# Fitting a minibinder to ribosomal protein uL10

The target is uL10, a protein of the large ribosomal subunit, from Verrucomicrobiota.

Target sequence: MREEKKYLVDEIGNHLDKSDYFYLTDFDRVSVADTVELRWKLAEHSAEFHVIKNSAMAVVVRNRELPDISEWLKGQTAIVVGGEDPPGVAKALSRFRDEKEKVEVKGGILSGSVLQPGEVAQLADLPPMDSLKAQFLGLLQAPAQRLLSLLEAAPRGFLTVLSAKSEKKDTD

The site is mostly helical and rich in leucine and phenylalanine, with several acidic residues. The binder has 66 residues and three helices.

Starting binder: MSEEETAEKIVEMFMRLVRPFNRFLFSHGSEAERKLYQWMKRQLKKRLEEDPEFREELIEYLEKRQ

This is the structural model for those sequences.
Amino acid sequence: MREEKKYLVDEIGNHLDKSDYFYLTDFDRVSVADTVELRWKLAEHSAEFHVIKNSAMAVVVRNRELPDISEWLKGQTAIVVGGEDPPGVAKALSRFRDEKEKVEVKGGILSGSVLQPGEVAQLADLPPMDSLKAQFLGLLQAPAQRLLSLLEAAPRGFLTVLSAKSEKKDTD
Amino acid sequence: MSEEETAEKIVEMFMRLVRPFNRFLFSHGSEAERKLYQWMKRQLKKRLEEDPEFREELIEYLEKRQ
């Protein structure tokens, strides 16, 4: 292995050691100003954005016996690592993409499990545990028929309804 | 149906709606999920004890939905 590639492999390994998750993104057509703004927003969650070479990342994945993510190691690739808030980081990435229409999430790994791009998006929308508890307590104050109707709704519709109710309770 | 059985059914219905997100919500493994389940069951049992009309309506509706 050439010295340059060995250095890149070691560098990526050091980044992956910062957290038990990472996301993979593209950065096609991302300007220097965009990169600065993205890094600033990720820093709010103690997360970091690093451009990587795909061939070096492939070596790290193999050496660490991570799940096969070779389909995502094509084109321009960056990793997002660090912090203790994977949902918050996913939300920050989602907001940046919505605002700038740049930096698509290719996928990720969380605690050894592969996350598809849609799953990263779902993680961005998850309520925190305390919010989930508050939603359950609010549900218990409803009449019995209303409670059962809410629990029998489709899962996506259920979470949407509970989120709306929680927000109104906070404004009282 | 007993209060215990009623509480278990309601919490199970709620947890089924949350379970697609389990690996994200309960990254600490099954202990966090188990603690949430037991906490929810305690809250519901308290509600059933404090409001007999609610309890009777809830049990009636659950039995009709078999």
């Amino acid at each position: 292995m050439r010295e340059e590639k060995k250095y890149l492999v070691d560098e990526i390994g050091n980044h992956l050691d910062k957290s038990d998750y990472f996301y993979l993104t593209d950065f096609d057509r991302v300007s220097v100003a965009d990169t600065v703004e993205l890094r600033w927003k990720l820093a709010e969650h103690s997360a970091e954005f690093h451009v990587i070479k795909n061939s070096a990342m492939a070596v790290v994945v193999r050496n660490r016996e991570l799940p096969d993510i070779s389909e995502w190691l094509k084109g321009q690739t960056a990793i997002v690592v660090g912090g203790e808030d994977p949902p918050g980081v996913a939300k920050a990435l989602s907001r940046f993409r919505d605002e700038k229409e740049k930096v698509e999430v290719k996928g990720g790994i969380l605690s050894g499990s592969v996350l598809q791009p849609g799953e990263v998006a779902q993680l961005a929308d998850l309520p925190p545990m305390d919010s989930l508890k508050a939603q359950f307590l609010g549900l218990l104050q409803a009449p019995a028929q209303r409670l059962l109707s809410l629990l029998e709704a489709a899962p996506r519709g259920f979470l949407t309804v509970l989120s709306a109710k929680s927000e109104k309770k906070d404004t009282d | 149906m007993s209060e215990e059985e009623t509480a278990e059914k309601i919490v199970e219905m709620f947890m089924r709606l949350v379970r697609p997100f389990n690996r994200f919500l309960f990254s600490h493994g099954s202990e966090a999920e188990r603690k949430l389940y037991q906490w929810m069951k305690r809250q519901l049992k308290k509600r059933l004890e404090e409001d007999p009309e609610f309890r009777e309506e809830l049990i009636e509706y659950l039995e009709k939905r078999q």

Structures and outcomes here are computed, and none has been checked by experiment. Each round makes two swaps in the template, the best binder so far. Swapped residues always belong to the binder.

## The first two helices and their neighbors

Q: Would phenylalanine in place of Met13, with isoleucine in place of Met40, help or hurt the interaction?

A: Hurt, and badly, by prediction. Met13 in helix 1 touches target Leu151, and Met40 in helix 2 touches target Phe136. The variant has no reliable pose, but a ring or a branched side chain may fit poorly where flexible methionine sits.

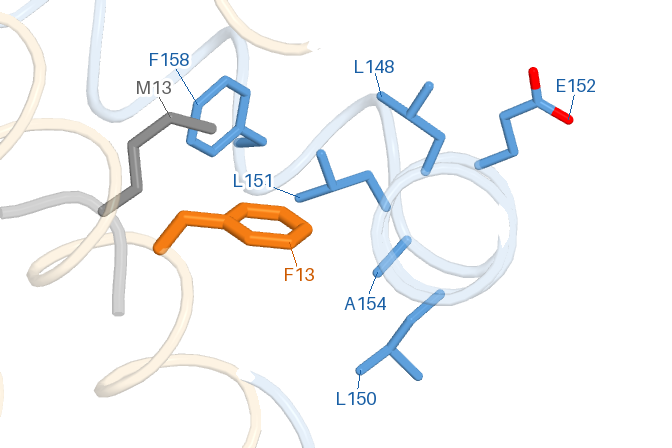
Phenylalanine in place of Met13 near target Leu148, Leu151 and Phe158, with the old side chain gray, the new orange and target residues blue. The close-ups each come from a single predicted structure, whose polar contacts are dashed; the text counts only contacts that most of the models share.

Q: Do proline in place of Leu36 and lysine in place of Met40 make the binder less effective?

A: Yes, far less effective in the model, with no dependable placement. Leu36 normally meets target Met129 and Lys133. Proline may disrupt helix 2, while lysine would bring charge beside target Phe136.

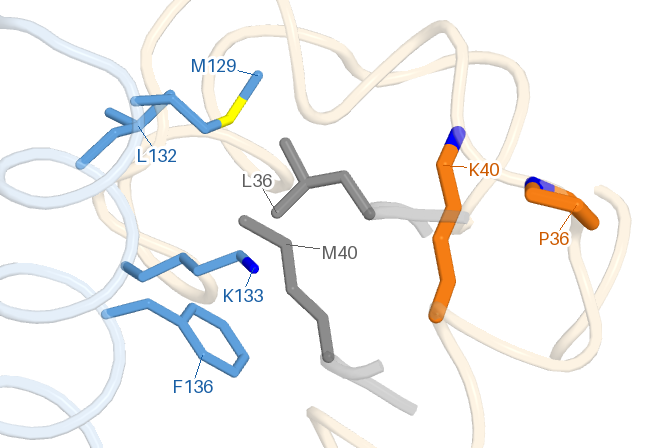
Proline in place of Leu36 and lysine in place of Met40, overlaid on the template's pose near target Met129, Lys133 and Phe136.

Q: With aspartate in place of Phe14 and leucine in place of Phe54, does the variant bind less well than the template?

A: Yes, it is predicted to bind less well, and its pose is uncertain. Phe14 in helix 1 nestles among target Leu132, Phe136, Leu139, Leu151 and Phe158, an oily pocket that probably disfavors charge. Phe54 in helix 3 touches only target Ala144.

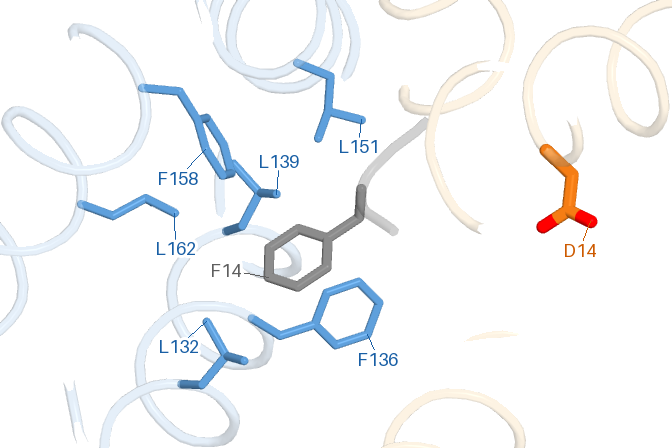
Aspartate in place of Phe14, overlaid on the template's pose near target Phe136, Leu139 and Phe158.

Q: How do leucine in place of Phe14 and histidine in place of Arg23 change affinity?

A: They lower predicted affinity, leaving no trustworthy pose. Leucine may underfill the pocket, and mostly neutral histidine is unlikely to keep the salt bridge from loop residue Arg23 to target Glu119.

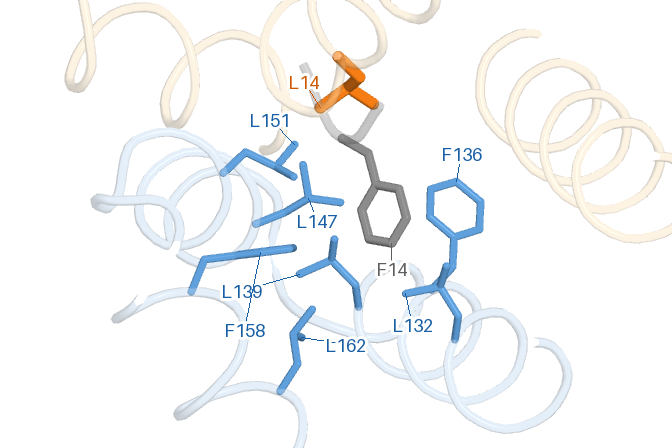
Leucine in place of Phe14, overlaid on the template's pose near target Leu132, Phe136 and Phe158.

## Helices 2 and 3 and the loop

Q: What do phenylalanine in place of Leu36 and glutamate in place of Tyr61 mean for target engagement?

A: Stronger predicted engagement, so both swaps enter the template. Phe36 keeps target Met129 and Lys133 and adds Leu132, plausibly because its ring covers more hydrophobic surface. In helix 3, Glu61 keeps target Leu148 and adds Gln145. The pose shifts, and binder Arg65 also reaches Leu148, so neither swap earns sole credit.

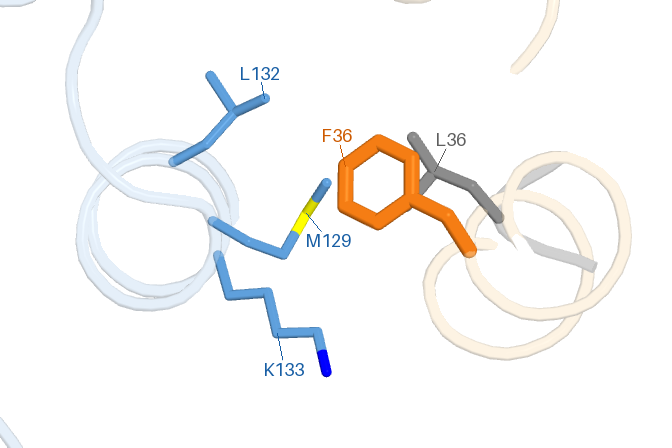
Phenylalanine in place of Leu36, with target Met129, Leu132 and Lys133.

Q: Would proline in place of Phe24, with alanine in place of Glu50, help or hurt?

A: Help greatly, by prediction, and both are carried forward. In the loop, Phe24 touches target Leu110, Leu115, Leu123 and Leu126; Pro24 touches Leu115, Glu119 and Leu123. Binder Leu25 trades target Leu132 for Pro86, Pro87 and Leu123, suggesting that rigid proline reshapes the loop usefully. Position 50 in helix 2 has no lasting target contact either way.

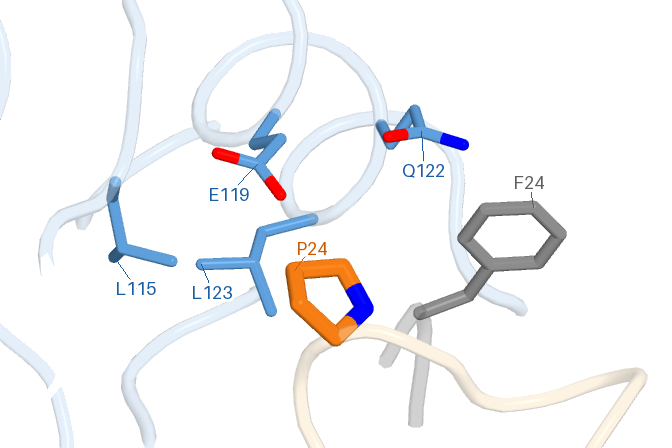
Proline in place of Phe24, with the old binder overlaid on the new pose near target Leu115, Glu119 and Leu123.

Q: Do tyrosine in place of Leu25 and alanine in place of Trp39 make the binder less effective?

A: Yes, much less effective as modelled. Tyr25 keeps leucine's partners and adds target Met129. Trp39 in helix 2 covers target Lys133, Phe136 and Leu137, all lost with alanine, which may explain much of the decline.

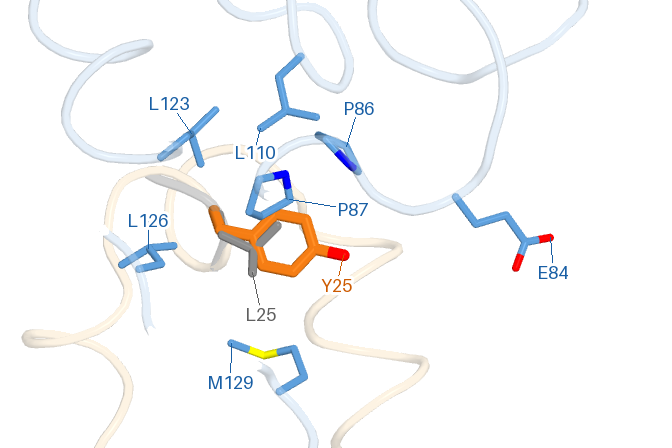
Tyrosine in place of Leu25, with target Pro86, Pro87, Leu123 and Met129.

## The hydrophobic face of helix 1

Q: With methionine in place of Ile10 and serine in place of Val18, does the variant bind less well?

A: Yes, far less well by prediction, and it cannot be placed reliably. Ile10 rests against target Leu147 and Leu151, and Val18 against Leu132. Polar serine may suit this surface poorly, and methionine changes the packing shape.

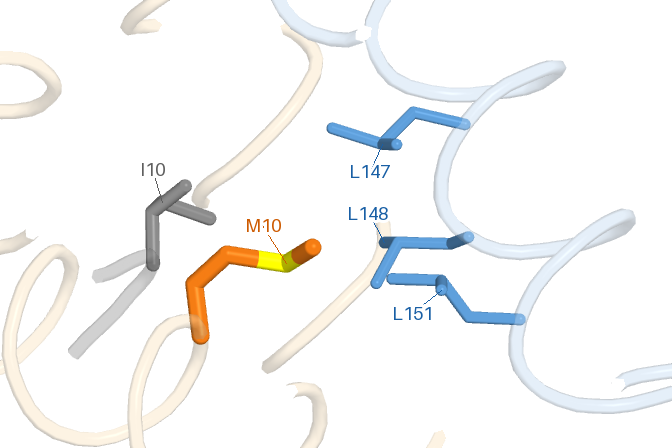
Methionine in place of Ile10, with target Leu147, Leu148 and Leu151.

Q: How do alanine in place of Val18 and glutamine in place of Met40 change affinity?

A: Predicted affinity falls sharply, with no clear pose. Alanine may fall short of target Leu132, while glutamine would set a polar amide beside target Phe136.

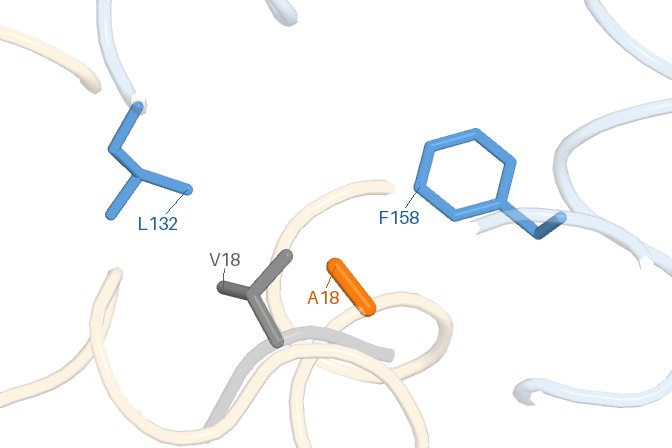
Alanine in place of Val18, overlaid on the template's pose near target Leu132 and Phe158.

Q: What happens to engagement with phenylalanine in place of Leu17 and glycine in place of Glu61?

A: Little change is predicted, and the template stays. Phe17 meets target Leu151, Pro155 and Phe158 as leucine does, suggesting room for either. Gly61 only grazes target Gln145, glutamate's partner, and Leu148.

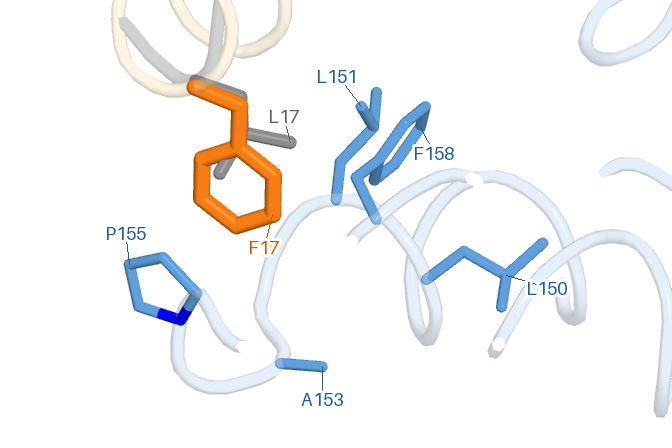
Phenylalanine in place of Leu17, with target Leu151, Pro155 and Phe158.

## The middle of the loop

Q: Would methionine in place of Phe26, with asparagine in place of Glu61, help or hurt?

A: Hurt severely, in the model. Phe26 lies against target Met129 and Leu132, whereas Met26 finds no steady partner. Position 61 trades target Gln145 for Leu148. The pose shifts and helix 1 loses contacts, so the ring may brace the interface.

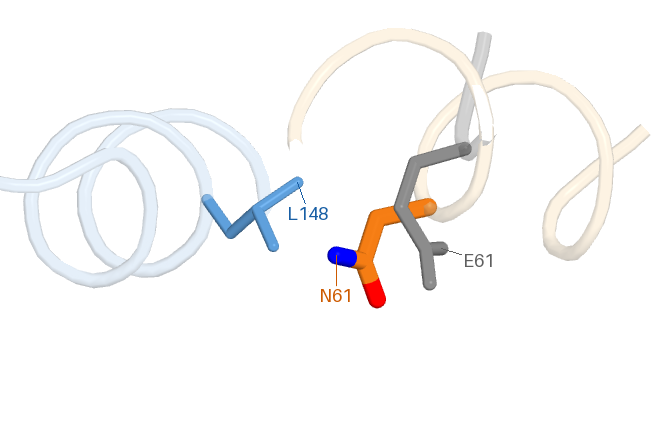
Asparagine in place of Glu61, with the old binder overlaid on the new pose near target Leu148.

Q: Do leucine in place of Pro24 and arginine in place of Gln43 make the binder less effective?

A: Yes, far less effective by prediction, with its placement unresolved. Leucine may loosen the loop beside target Leu115 and Leu123. Arginine adds charge in helix 2, where Gln43 touches target Leu137.

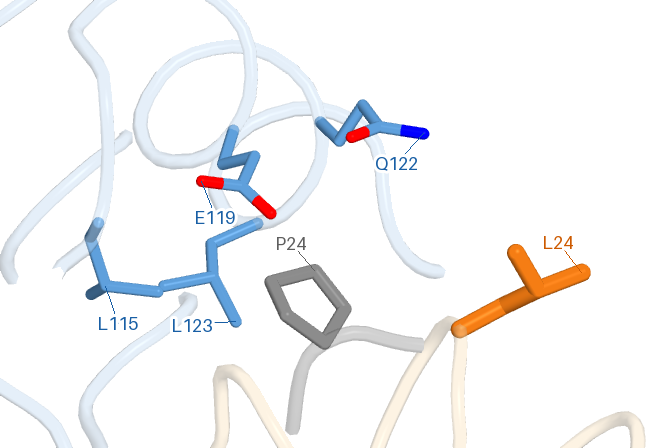
Leucine in place of Pro24, overlaid on the template's pose near target Leu115, Glu119 and Leu123.

Q: With tyrosine in place of Leu25 and serine in place of Met40, does the variant bind less well?

A: Yes, it is expected to bind less well. Tyr25 again adds target Met129, and Ser40 still touches target Phe136, though presumably with less hydrophobic surface. As in the earlier Tyr25 variant, binder Glu31 loses its backbone hydrogen bond to target Asp20, so tyrosine may carry its own cost.

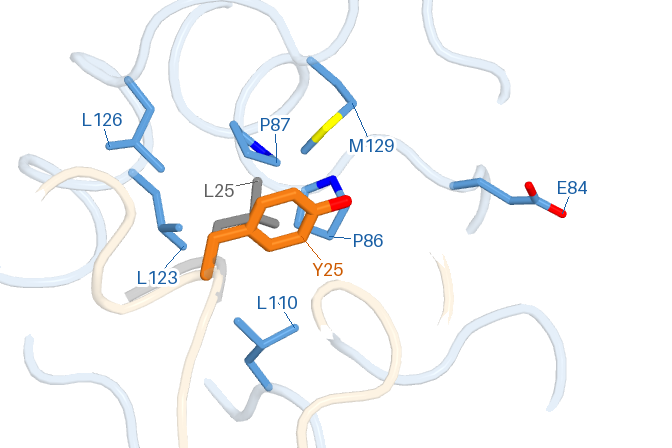
Tyrosine in place of Leu25, with target Pro86, Leu123, Leu126 and Met129.

## The central pocket and the rim

Q: How do threonine in place of Phe14 and glutamine in place of Arg47 change affinity?

A: They greatly lower computed affinity. Of the pocket residues, Thr14 retains only target Phe136. In helix 2, Gln47 loses arginine's hydrogen bond to the backbone of target Leu140. The pose shifts, perhaps because both replacements lack reach.

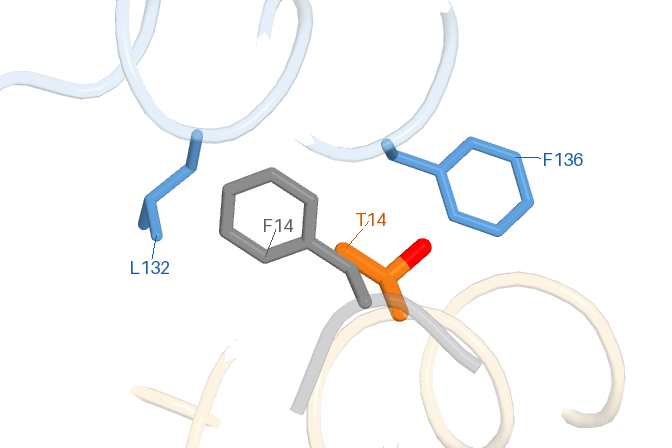
Threonine in place of Phe14, with the old binder overlaid on the new pose near target Leu132 and Phe136.

Q: What do leucine in place of Asn22 and alanine in place of Met40 mean for engagement?

A: Much weaker predicted engagement. Asn22 in helix 1 brushes target Leu126 and Leu132, while Leu22 settles against Pro127 and Leu132. Ala40 still touches target Phe136, but binder Leu25 loses target Leu123, and the Glu31 hydrogen bond disappears. A disturbed loop or thinner packing at position 40 could be responsible.

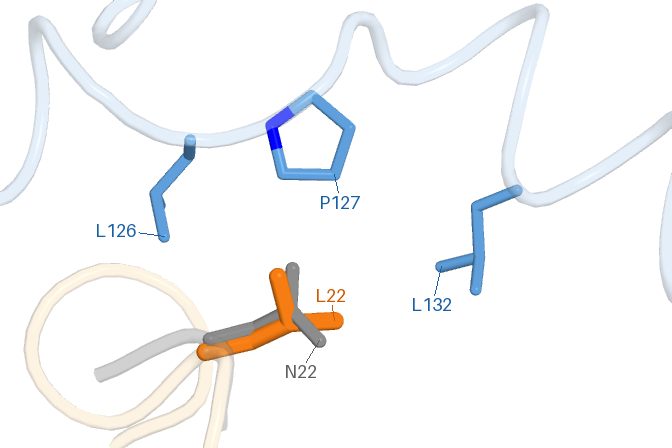
Leucine in place of Asn22, with target Leu126, Pro127 and Leu132.

Q: Would valine in place of Ser30, with tryptophan in place of Glu31, help or hurt?

A: Hurt greatly, by prediction. Loop residue Ser30 skims target Asp20 and Ser111; valine skims only Ser111. In helix 2, Trp31 meets target Glu84 instead of Asp20, removing a like-charge pairing but also the backbone hydrogen bond. Binder His28 gains target Leu115 and Glu119 as Pro24 loses them, suggesting an unfavorable loop rearrangement.

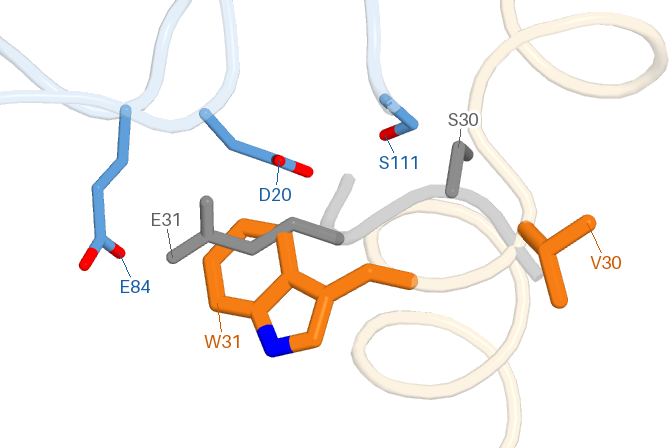
Tryptophan in place of Glu31 and valine in place of Ser30, with target Asp20, Glu84 and Ser111.

## The whole interface

The best design carries Pro24, Phe36, Ala50 and Glu61. It is predicted to bind far better than the start, with a confidently modelled interface.

Final binder: MSEEETAEKIVEMFMRLVRPFNRPLFSHGSEAERKFYQWMKRQLKKRLEADPEFREELIEELEKRQ

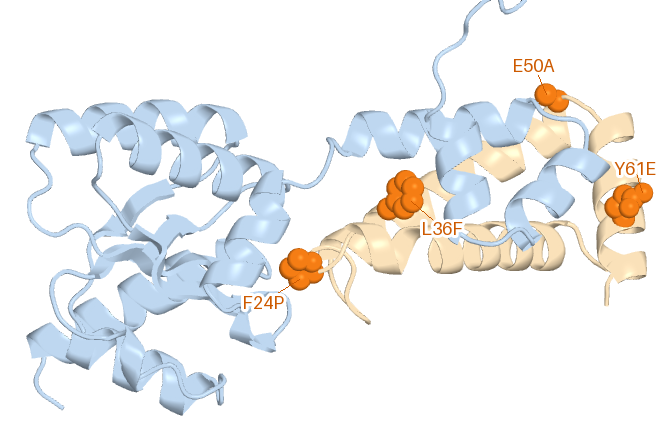
The final complex, with the target pale blue, the binder pale orange and side chains that differ from the start as orange spheres.

The predictions favor a broad hydrophobic face on the binder, although paired swaps leave individual contributions uncertain. Helix 1 does best with aromatic Phe14 in the pocket, flanked by nonpolar Ile10 and Val18, with leucine or phenylalanine at 17. Helix 2 favors large rings at 36 and 39 and flexible Met40 against target Phe136. The loop favors rigid Pro24 followed by hydrophobic Leu25 and Phe26.

Around that face, the favored design keeps hydrogen bonds from Arg47 and the Glu31 backbone, plus salt bridges from Lys35 and Arg65 to target Glu84 and Glu152. The predictions argue against shrinking the central side chains or making them polar, putting proline in helix 2, and adding bulk at binder positions 25, 30 and 31.